Researcher: The target is a cohesin domain-containing protein from a Chloroflexota bacterium: MAPSADFGPDSIGAATLYLELASGRVAPGQELNVNVLLNPGPVGISGVQFRLNVSPEEFDQLGISPGALLGPDPLEVNQPDEEEGVALFALARRGPSPNSTIGGPVATIRVSLAAGVLPDTTVTLALEDIIIADQEARRMTGVVLGPPLELMVIAAP

The starting design is a 64-residue minibinder: MKLIIPIRKEGHEAFKENKDEILKYVPPSQLKLVKILLLFFKPGDVIVLDVDENGELKKVKKIK

This is the structural model for those sequences.
Amino acid sequence: MAPSADFGPDSIGAATLYLELASGRVAPGQELNVNVLLNPGPVGISGVQFRLNVSPEEFDQLGISPGALLGPDPLEVNQPDEEEGVALFALARRGPSPNSTIGGPVATIRVSLAAGVLPDTTVTLALEDIIIADQEARRMTGVVLGPPLELMVIAAP
Amino acid sequence: MKLIIPIRKEGHEAFKENKDEILKYVPPSQLKLVKILLLFFKPGDVIVLDVDENGELKKVKKIK
Repeated sequence: MAPSADFGPDSIGAATLYLELASGRVAPGQELNVNVLLNPGPVGISGVQFRLNVSPEEFDQLGISPGALLGPDPLEVNQPDEEEGVALFALARRGPSPNSTIGGPVATIRVSLAAGVLPDTTVTLALEDIIIADQEARRMTGVVLGPPLELMVIAAP
Repeated sequence: MKLIIPIRKEGHEAFKENKDEILKYVPPSQLKLVKILLLFFKPGDVIVLDVDENGELKKVKKIK
């Protein structure tokens, strides 16, 4: 998507947004808490949007909650659609935006693997539709999105 | 108070062309927040704003 002059000039940044989970394996019926991490690069950030995309027949209980990166009580846009396997999530920092380059969790994704998913298959969580705002509320153009999270389905214990 | 706002193309474009004039009427404490929210929304979206009696934005939901 080409940046527009929506509400000011775009900001050139090098932020990275990616998914992290300690294990690469999941069992049917298991609940997962996947971290959404942001490395802001040389420019501080005041807002983040992404859309989570999963297979709706493979995942249940799709939810997203804010992490600590954008400070206390951020303004939240949270619009899950479990039937379609998508969730739009956005946060905006309230108050002054510090010029900090320290990364961290912007959100936690909570999903459950459906009980009928077969072992020895792979399931995927992906992010799309990324928008990052810098400390001056300008859209950042140099955003790098990490790869989708792929998990091996194992047999339930 | 909940406000249901369809984001229409004409209004969105008029806002972009007159951004500085329109933002003069936004309380200073809400200015960056409003700028950030406008990045998230585009023509065709329908949003619900939950605003308190002081005019402060408490919650936003996008329903389309």

Where do they meet?

Modeller: Mostly on a face of the target's beta strands. The binder's second helix sets Phe40 against target Gly47, Val48, Gln49, Ala90, Leu91 and Ile131, and Ile36 against target Ser46, Ala92 and Ala137. The binder's third strand runs along target Leu75, Val77 and Gln79. These structures are predictions, and every binding verdict is computed from them rather than measured.

Researcher: What does p.Leu39Val + p.Lys61Glu do to the binder?

Modeller: Predicted affinity is higher, so this becomes the reference, the design that further replacements build on and are compared with. The pose shifts: in the second helix, Leu39 met target Ile131 and Arg139, whereas the shorter Val39 meets Ala133, Ala137, Arg138 and Arg139. Glu61, in the third strand, only grazes target Gln79. Either replacement could be responsible.

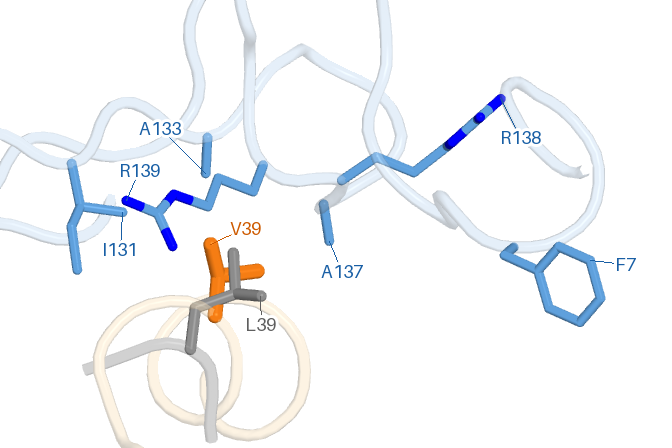
Binder p.Leu39Val is shown near target Ile131, Ala133 and Arg139, with the old side chain gray, the new one orange and target residues blue. These views use one predicted model apiece and draw its polar contacts as dashes; the text goes by what most predictions agree on, which may be fewer bonds.

Researcher: And p.Phe40Ala + p.Leu57Tyr?

Modeller: That is far less likely to bind, by the model, and has no reliable placement. Alanine removes the ring covering the patch around target Gly47, while tyrosine enlarges a loop residue lying against target Leu75. A cavity, crowding or both could explain it.

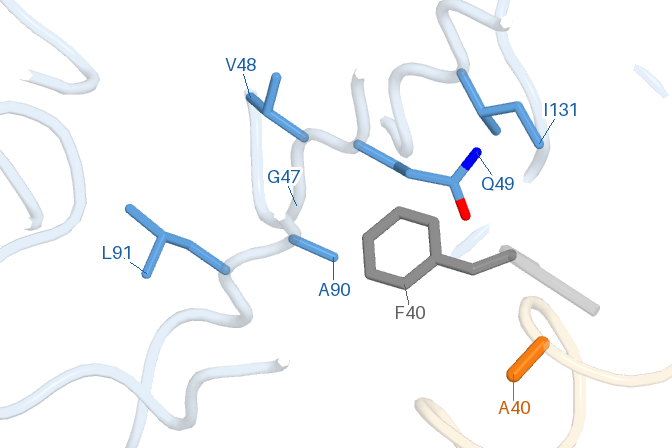
Binder p.Phe40Ala is overlaid on the reference pose beside target Gly47, Gln49, Ala90 and Ile131.

Researcher: How about p.Gln30Lys + p.Ile36Phe + p.Val39Phe?

Modeller: It is a much poorer predicted binder, with no trustworthy pose. Loop residue Gln30 had no steady contact, but Ile36 lay against target Ser46 and Ala92, and Val39 against target Ala133 and Ala137. The helix may sit too close there to accommodate rings.

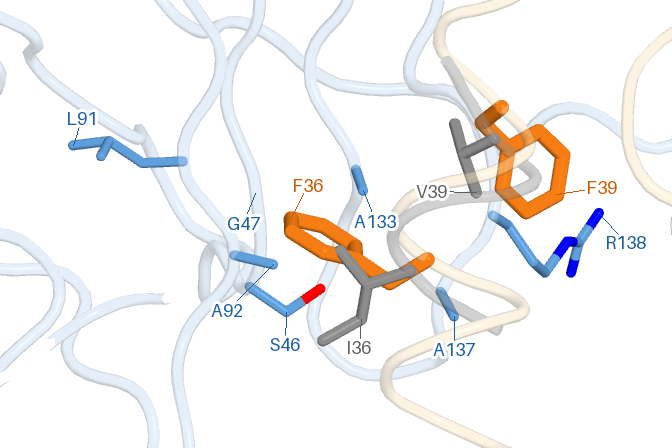
Binder p.Ile36Phe + p.Val39Phe is laid onto the reference pose near target Ser46, Ala92, Ala133 and Ala137.

Researcher: What comes of p.Asp20Glu + p.Leu38Phe + p.Leu57Ile?

Modeller: The modelled interaction gets much stronger, and all three enter the reference. Ile57 keeps leucine's contact with target Leu75 and its backbone hydrogen bond to target Arg94. Helical positions 20 and 38 have no steady target contact before or after. Elsewhere, binder Lys32 and Lys35 regain target Gln135 and Ala137 while other contacts lapse, so the size of the gain is unexplained.

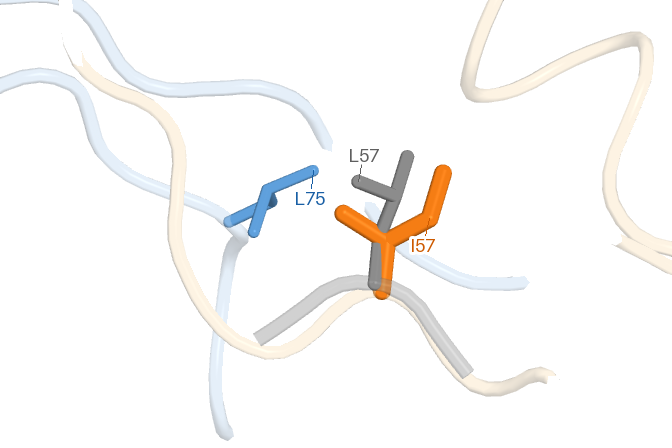
Binder p.Leu57Ile appears beside target Leu75.

Researcher: Then p.Ile57Ser + p.Lys58Met?

Modeller: Predicted affinity is far lower, and the binder's position becomes uncertain. Lys58, in the third strand, only brushed the target, so the likelier cause is that small, polar serine cannot cover target Leu75 as isoleucine did.

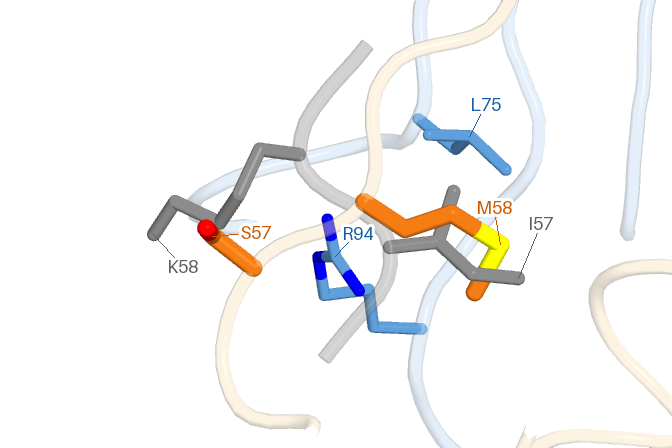
Binder p.Ile57Ser + p.Lys58Met is drawn with target Leu75 and Arg94.

Researcher: What about p.Phe40Ile + p.Ile57Gln + p.Lys58Phe?

Modeller: This step is predicted to be very damaging, and no dependable pose emerges. Isoleucine lacks the flat ring that spanned target Gly47, Ala90 and Ile131, and glutamine puts a polar group where the binder met target Leu75. Both may cost hydrophobic contact.

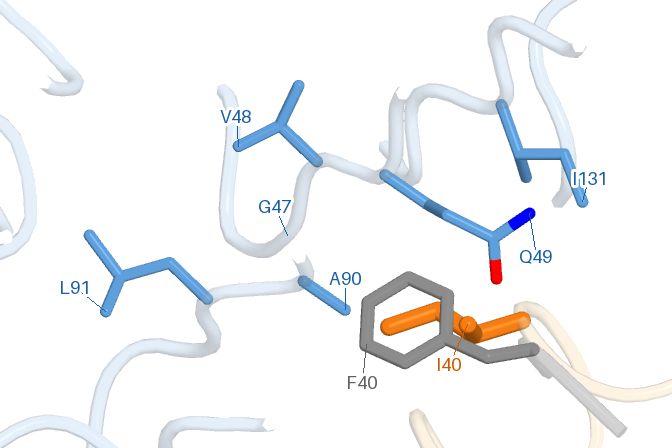
Binder p.Phe40Ile is shown with target Gly47, Gln49, Ala90 and Ile131.

Researcher: How does p.Leu33Asn + p.Lys58Arg fare?

Modeller: It is predicted to be tolerated, with no clear gain, so the reference stays. Leu33, in the second helix, rested on target Leu75 and Ala92. Asn33 instead hydrogen-bonds to the backbone of target Arg93 and Gly95 and touches Arg94, while Arg58 finds no steady partner. The new polar bonds may offset the lost contacts.

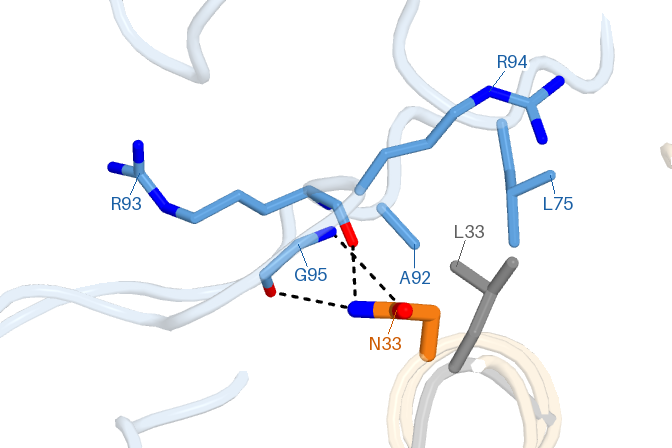
Binder p.Leu33Asn appears with target Leu75, Ala92, Arg93, Arg94 and Gly95.

Researcher: And p.Ile36Lys + p.Lys59Met?

Modeller: The modelled interaction gets far weaker, without a convincing placement. Lys59 only skimmed target Leu75, whereas Ile36 nestled against target Ser46, Ala92 and Ala137. None of those can balance a lysine's charge, which is probably costly to bury.

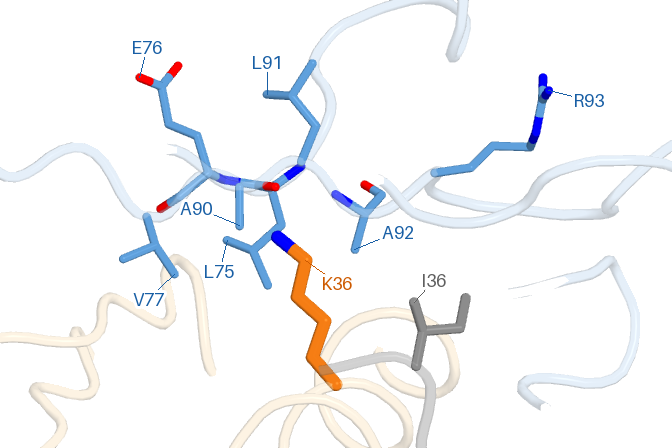
Binder p.Ile36Lys is superimposed on the reference pose near target Leu75, Ala90 and Ala92.

Researcher: What happens with p.Lys62Ile + p.Lys64Arg?

Modeller: It is a better predicted binder and becomes the reference. Ile62 keeps the backbone hydrogen bond to target Gln79 and the contact with Leu88, and adds target Val77. A beta-branched hydrophobic residue plausibly suits both its own strand and those nonpolar neighbours. Terminal Arg64 newly grazes target Gln49 and Leu88 and may contribute.

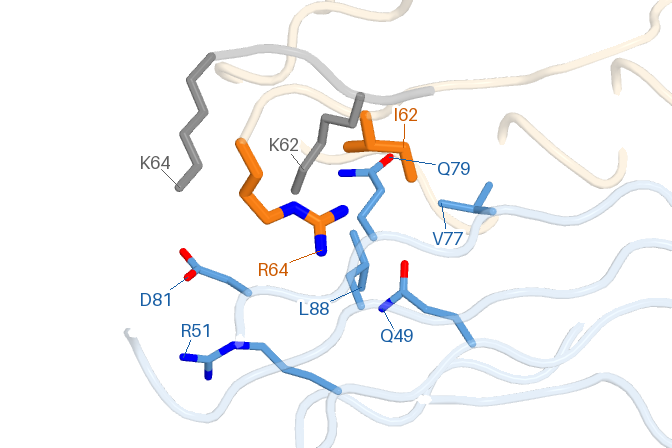
Binder p.Lys62Ile + p.Lys64Arg is drawn with target Gln49, Val77, Gln79 and Leu88.

Researcher: What about p.Phe40Val + p.Lys58Leu?

Modeller: Predicted affinity is much lower. Val40 still reaches target Gln49 and Ile131 but loses Gly47, Val48, Ala90 and Leu91. Leu58 is as marginal as the lysine was, which suggests the missing ring is the main problem.

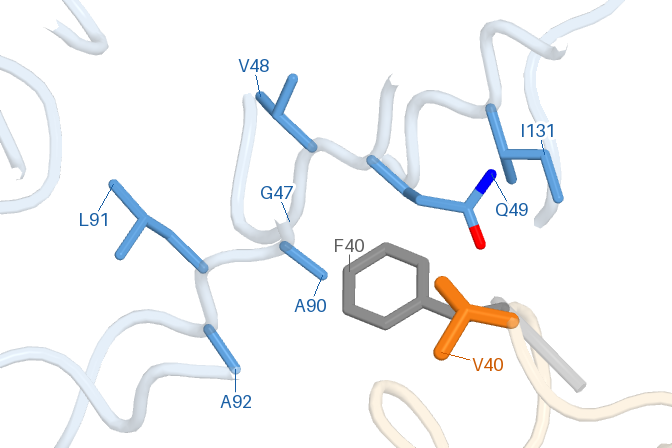
Binder p.Phe40Val appears among target Gly47, Val48, Gln49, Ala90, Leu91 and Ile131.

Researcher: And p.His12Trp + p.Ile36Val + p.Ile62Gln?

Modeller: By the model, it is much less likely to bind. Gln62 gives up target Val77, and Val36 meets target Ser46 and Ala92 with less bulk. Binder Phe40 also loses target Leu91. Trp12, in the first helix, picks up target Ala5, apparently too little to compensate for a looser central interface.

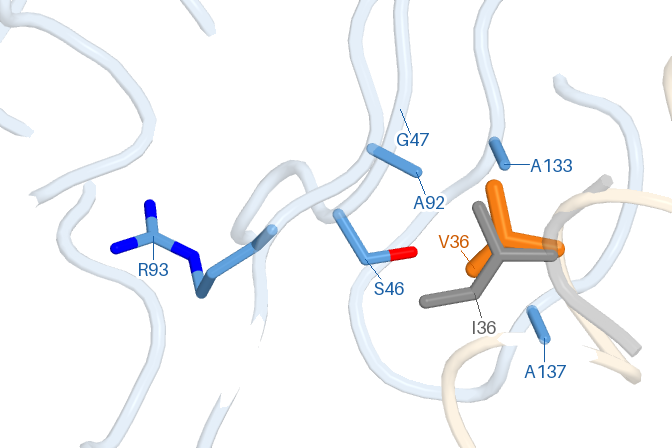
Binder p.Ile36Val is shown beside target Ser46 and Ala92.

Researcher: How does p.Glu10Leu + p.Leu33Met + p.Leu37Phe compare?

Modeller: It is a far poorer predicted binder. In the second helix, Leu37 touched only target Leu75, and Phe37 adds target Glu76, Val77, Ala90, Leu91 and Ala92. Met33 trades target Ala92 for Arg94, and loop position 10 remains unengaged. Binder Phe40 loses target Leu91, so the rings may compete, but the contacts don't readily explain so large a loss.

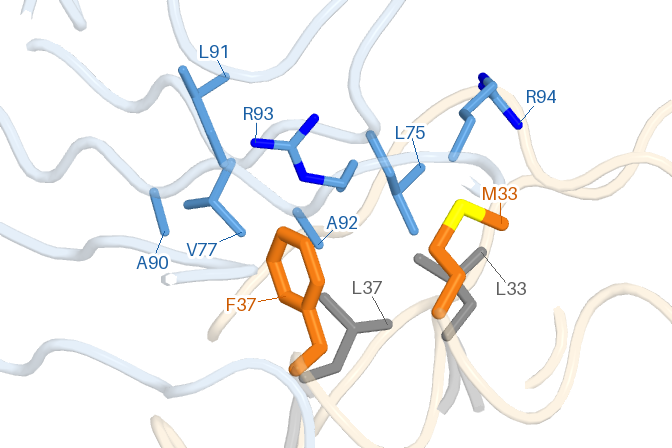
Binder p.Leu33Met + p.Leu37Phe is drawn with target Leu75, Val77, Leu91, Ala92 and Arg94.

Researcher: Then p.Lys32Ala + p.Leu37Pro + p.Glu61Tyr?

Modeller: The modelled interaction gets much weaker. Pro37 keeps target Leu75 and adds Ala92, but binder Leu33 slips off both. Ala32 loses faint contacts with target Ser97 and Gln135, and Tyr61 still just brushes target Gln79. Proline lacks a backbone amide hydrogen and may distort the helix.

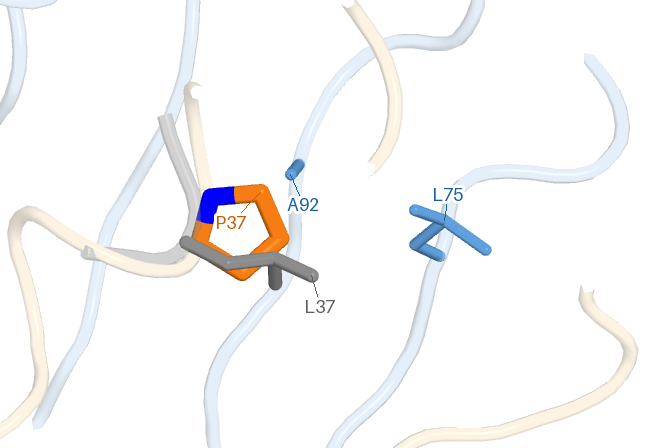
Binder p.Leu37Pro appears beside target Leu75 and Ala92.

Researcher: What does p.Ile36Gly + p.Ile62Glu do?

Modeller: It is predicted to be severely damaging, leaving the pose unresolved. Glycine removes the side chain facing target Ser46 and Ala92 and tends to loosen helices. Glutamate brings charge to a position facing target Val77 and Leu88. Either could undermine the interface.

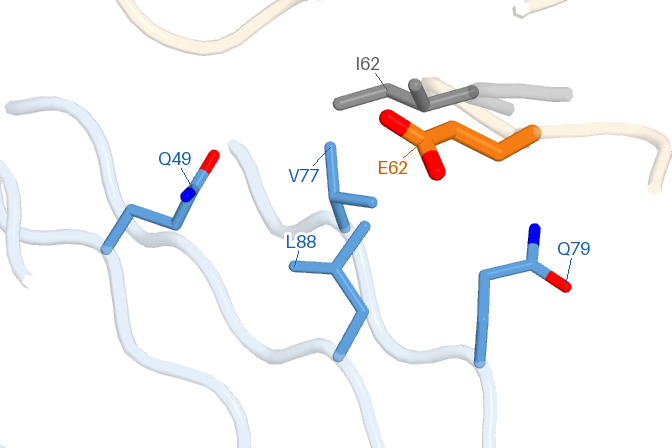
Binder p.Ile62Glu is shown with target Gln49, Val77, Gln79 and Leu88.

Researcher: And p.Lys32Ile + p.Ile36Thr + p.Glu61Asp?

Modeller: Predicted affinity is lower. Thr36 retains target Ser46 and Ala92 and adds a hydrogen bond to that serine, while positions 32 and 61 remain peripheral. The bond may not repay the loss of isoleucine's hydrophobic bulk.

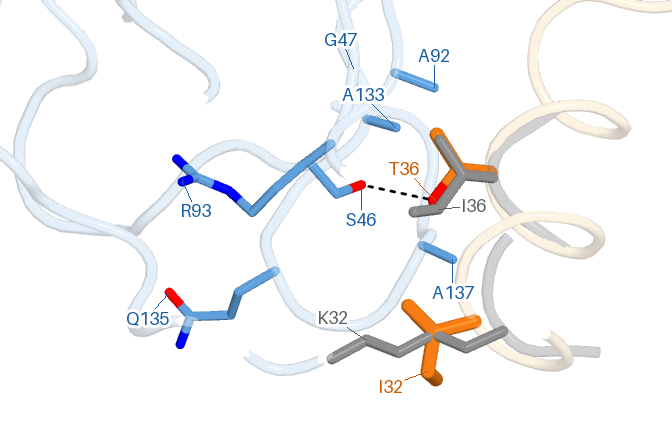
Binder p.Lys32Ile + p.Ile36Thr is drawn with target Ser46, Ala92, Gln135 and Ala137.

Researcher: How about p.Lys32Phe + p.Phe40Tyr?

Modeller: That is far less likely to bind, by the model, and cannot be placed with confidence. Lys32 only skirted target Ser97 and Gln135. Tyrosine keeps the ring at position 40, but its hydroxyl may lack room or a partner around target Gly47 and Ala90. The two effects cannot be separated.

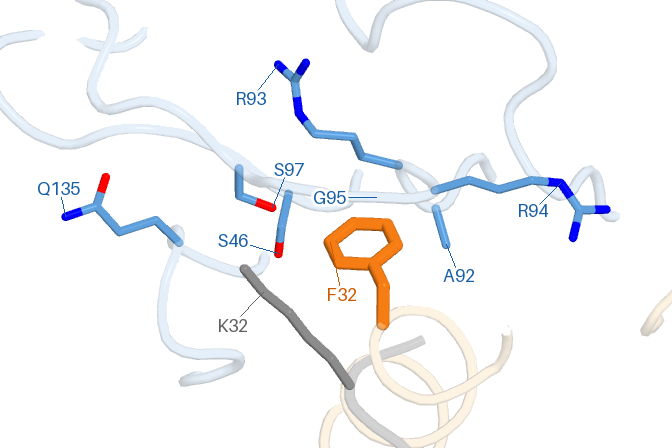
Binder p.Lys32Phe is overlaid on the reference pose near target Arg93, Ser97 and Gln135.

Researcher: What comes of p.Lys32Tyr + p.Lys35Pro?

Modeller: Predicted affinity is far lower, with no settled pose. Lys35 lay against target Ala137, and proline there could disrupt the helix carrying binder Ile36 and Phe40. The new ring at peripheral position 32 may also matter.

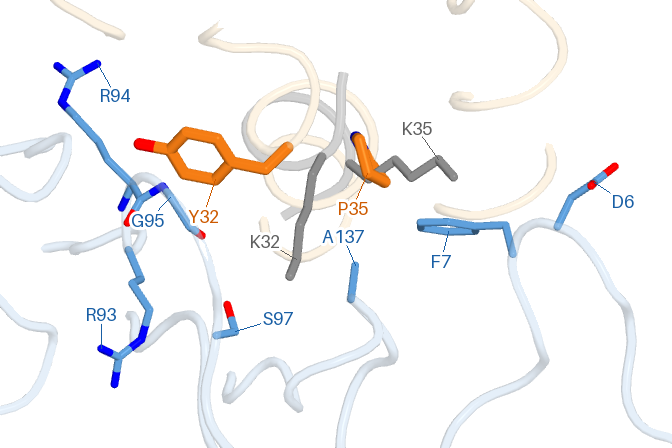
Binder p.Lys32Tyr + p.Lys35Pro is laid onto the reference pose near target Phe7, Ser97 and Ala137.

Researcher: And p.His12Ile + p.Lys35Trp?

Modeller: It is a much poorer predicted binder. Trp35 keeps target Ala137 and adds Ala2, Pro3 and Phe7, and Ile12 newly reaches target Pro3, while binder Val39 loses target Ala137. Contacts near the target's amino terminus may be worth little, but the cause is unclear.

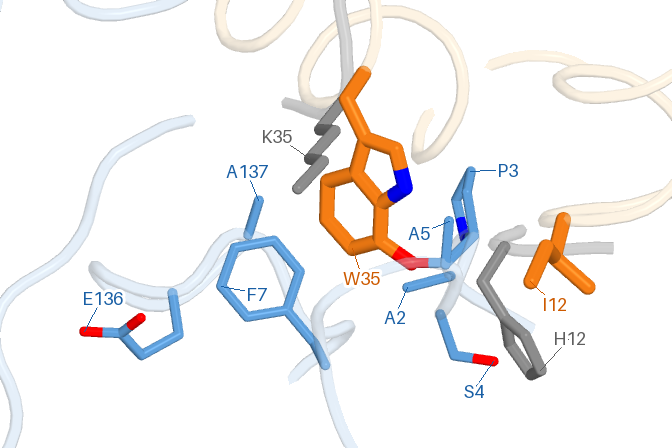
Binder p.His12Ile + p.Lys35Trp appears with target Ala2, Pro3, Phe7 and Ala137.

Researcher: Which design comes out best overall?

Modeller: The reference carrying p.Asp20Glu + p.Leu38Phe + p.Leu39Val + p.Leu57Ile + p.Lys61Glu + p.Lys62Ile + p.Lys64Arg. It is a far better predicted binder than the start, with a confidently modelled interface. Its sequence is: MKLIIPIRKEGHEAFKENKEEILKYVPPSQLKLVKILFVFFKPGDVIVLDVDENGEIKKVEIIR

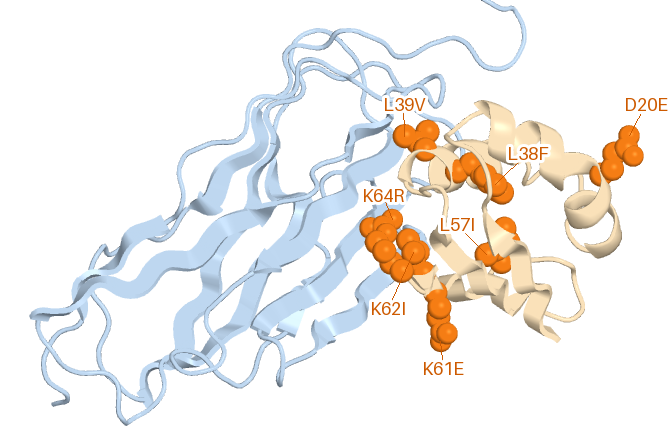
The final complex shows the target in pale blue and the binder in pale orange, with side chains that differ from the start as orange spheres.

Researcher: So what does this target want from a binder?

Modeller: The predictions favor a closely fitted hydrophobic face, though every step combines replacements, so individual preferences are inferred. On the helix, they favor Phe40 over the patch around target Gly47 and Ala90, Ile36 against target Ser46 and Ala92, and compact Val39 by target Ala133. Binder Leu33, Leu37, Ile57 and Val60 surround target Leu75 with aliphatic side chains, although position 33 also accepts a hydrogen-bonding asparagine. Binder Ile62 covers target Val77 and Leu88.

Polar links complete the modelled interface: backbone hydrogen bonds from binder positions 57 and 62 to target Arg94 and Gln79, and a salt bridge from binder Lys42 to target Asp129.

The predictions disfavor designs that shrink Phe40 or give it a hydroxyl, change the size or polarity of Ile36, put polar residues at 57 or 62, or introduce proline into the second helix. Extra rings at 35 or 37 add contacts yet accompany much lower predicted affinity, so fit appears to matter more than the amount of surface touched.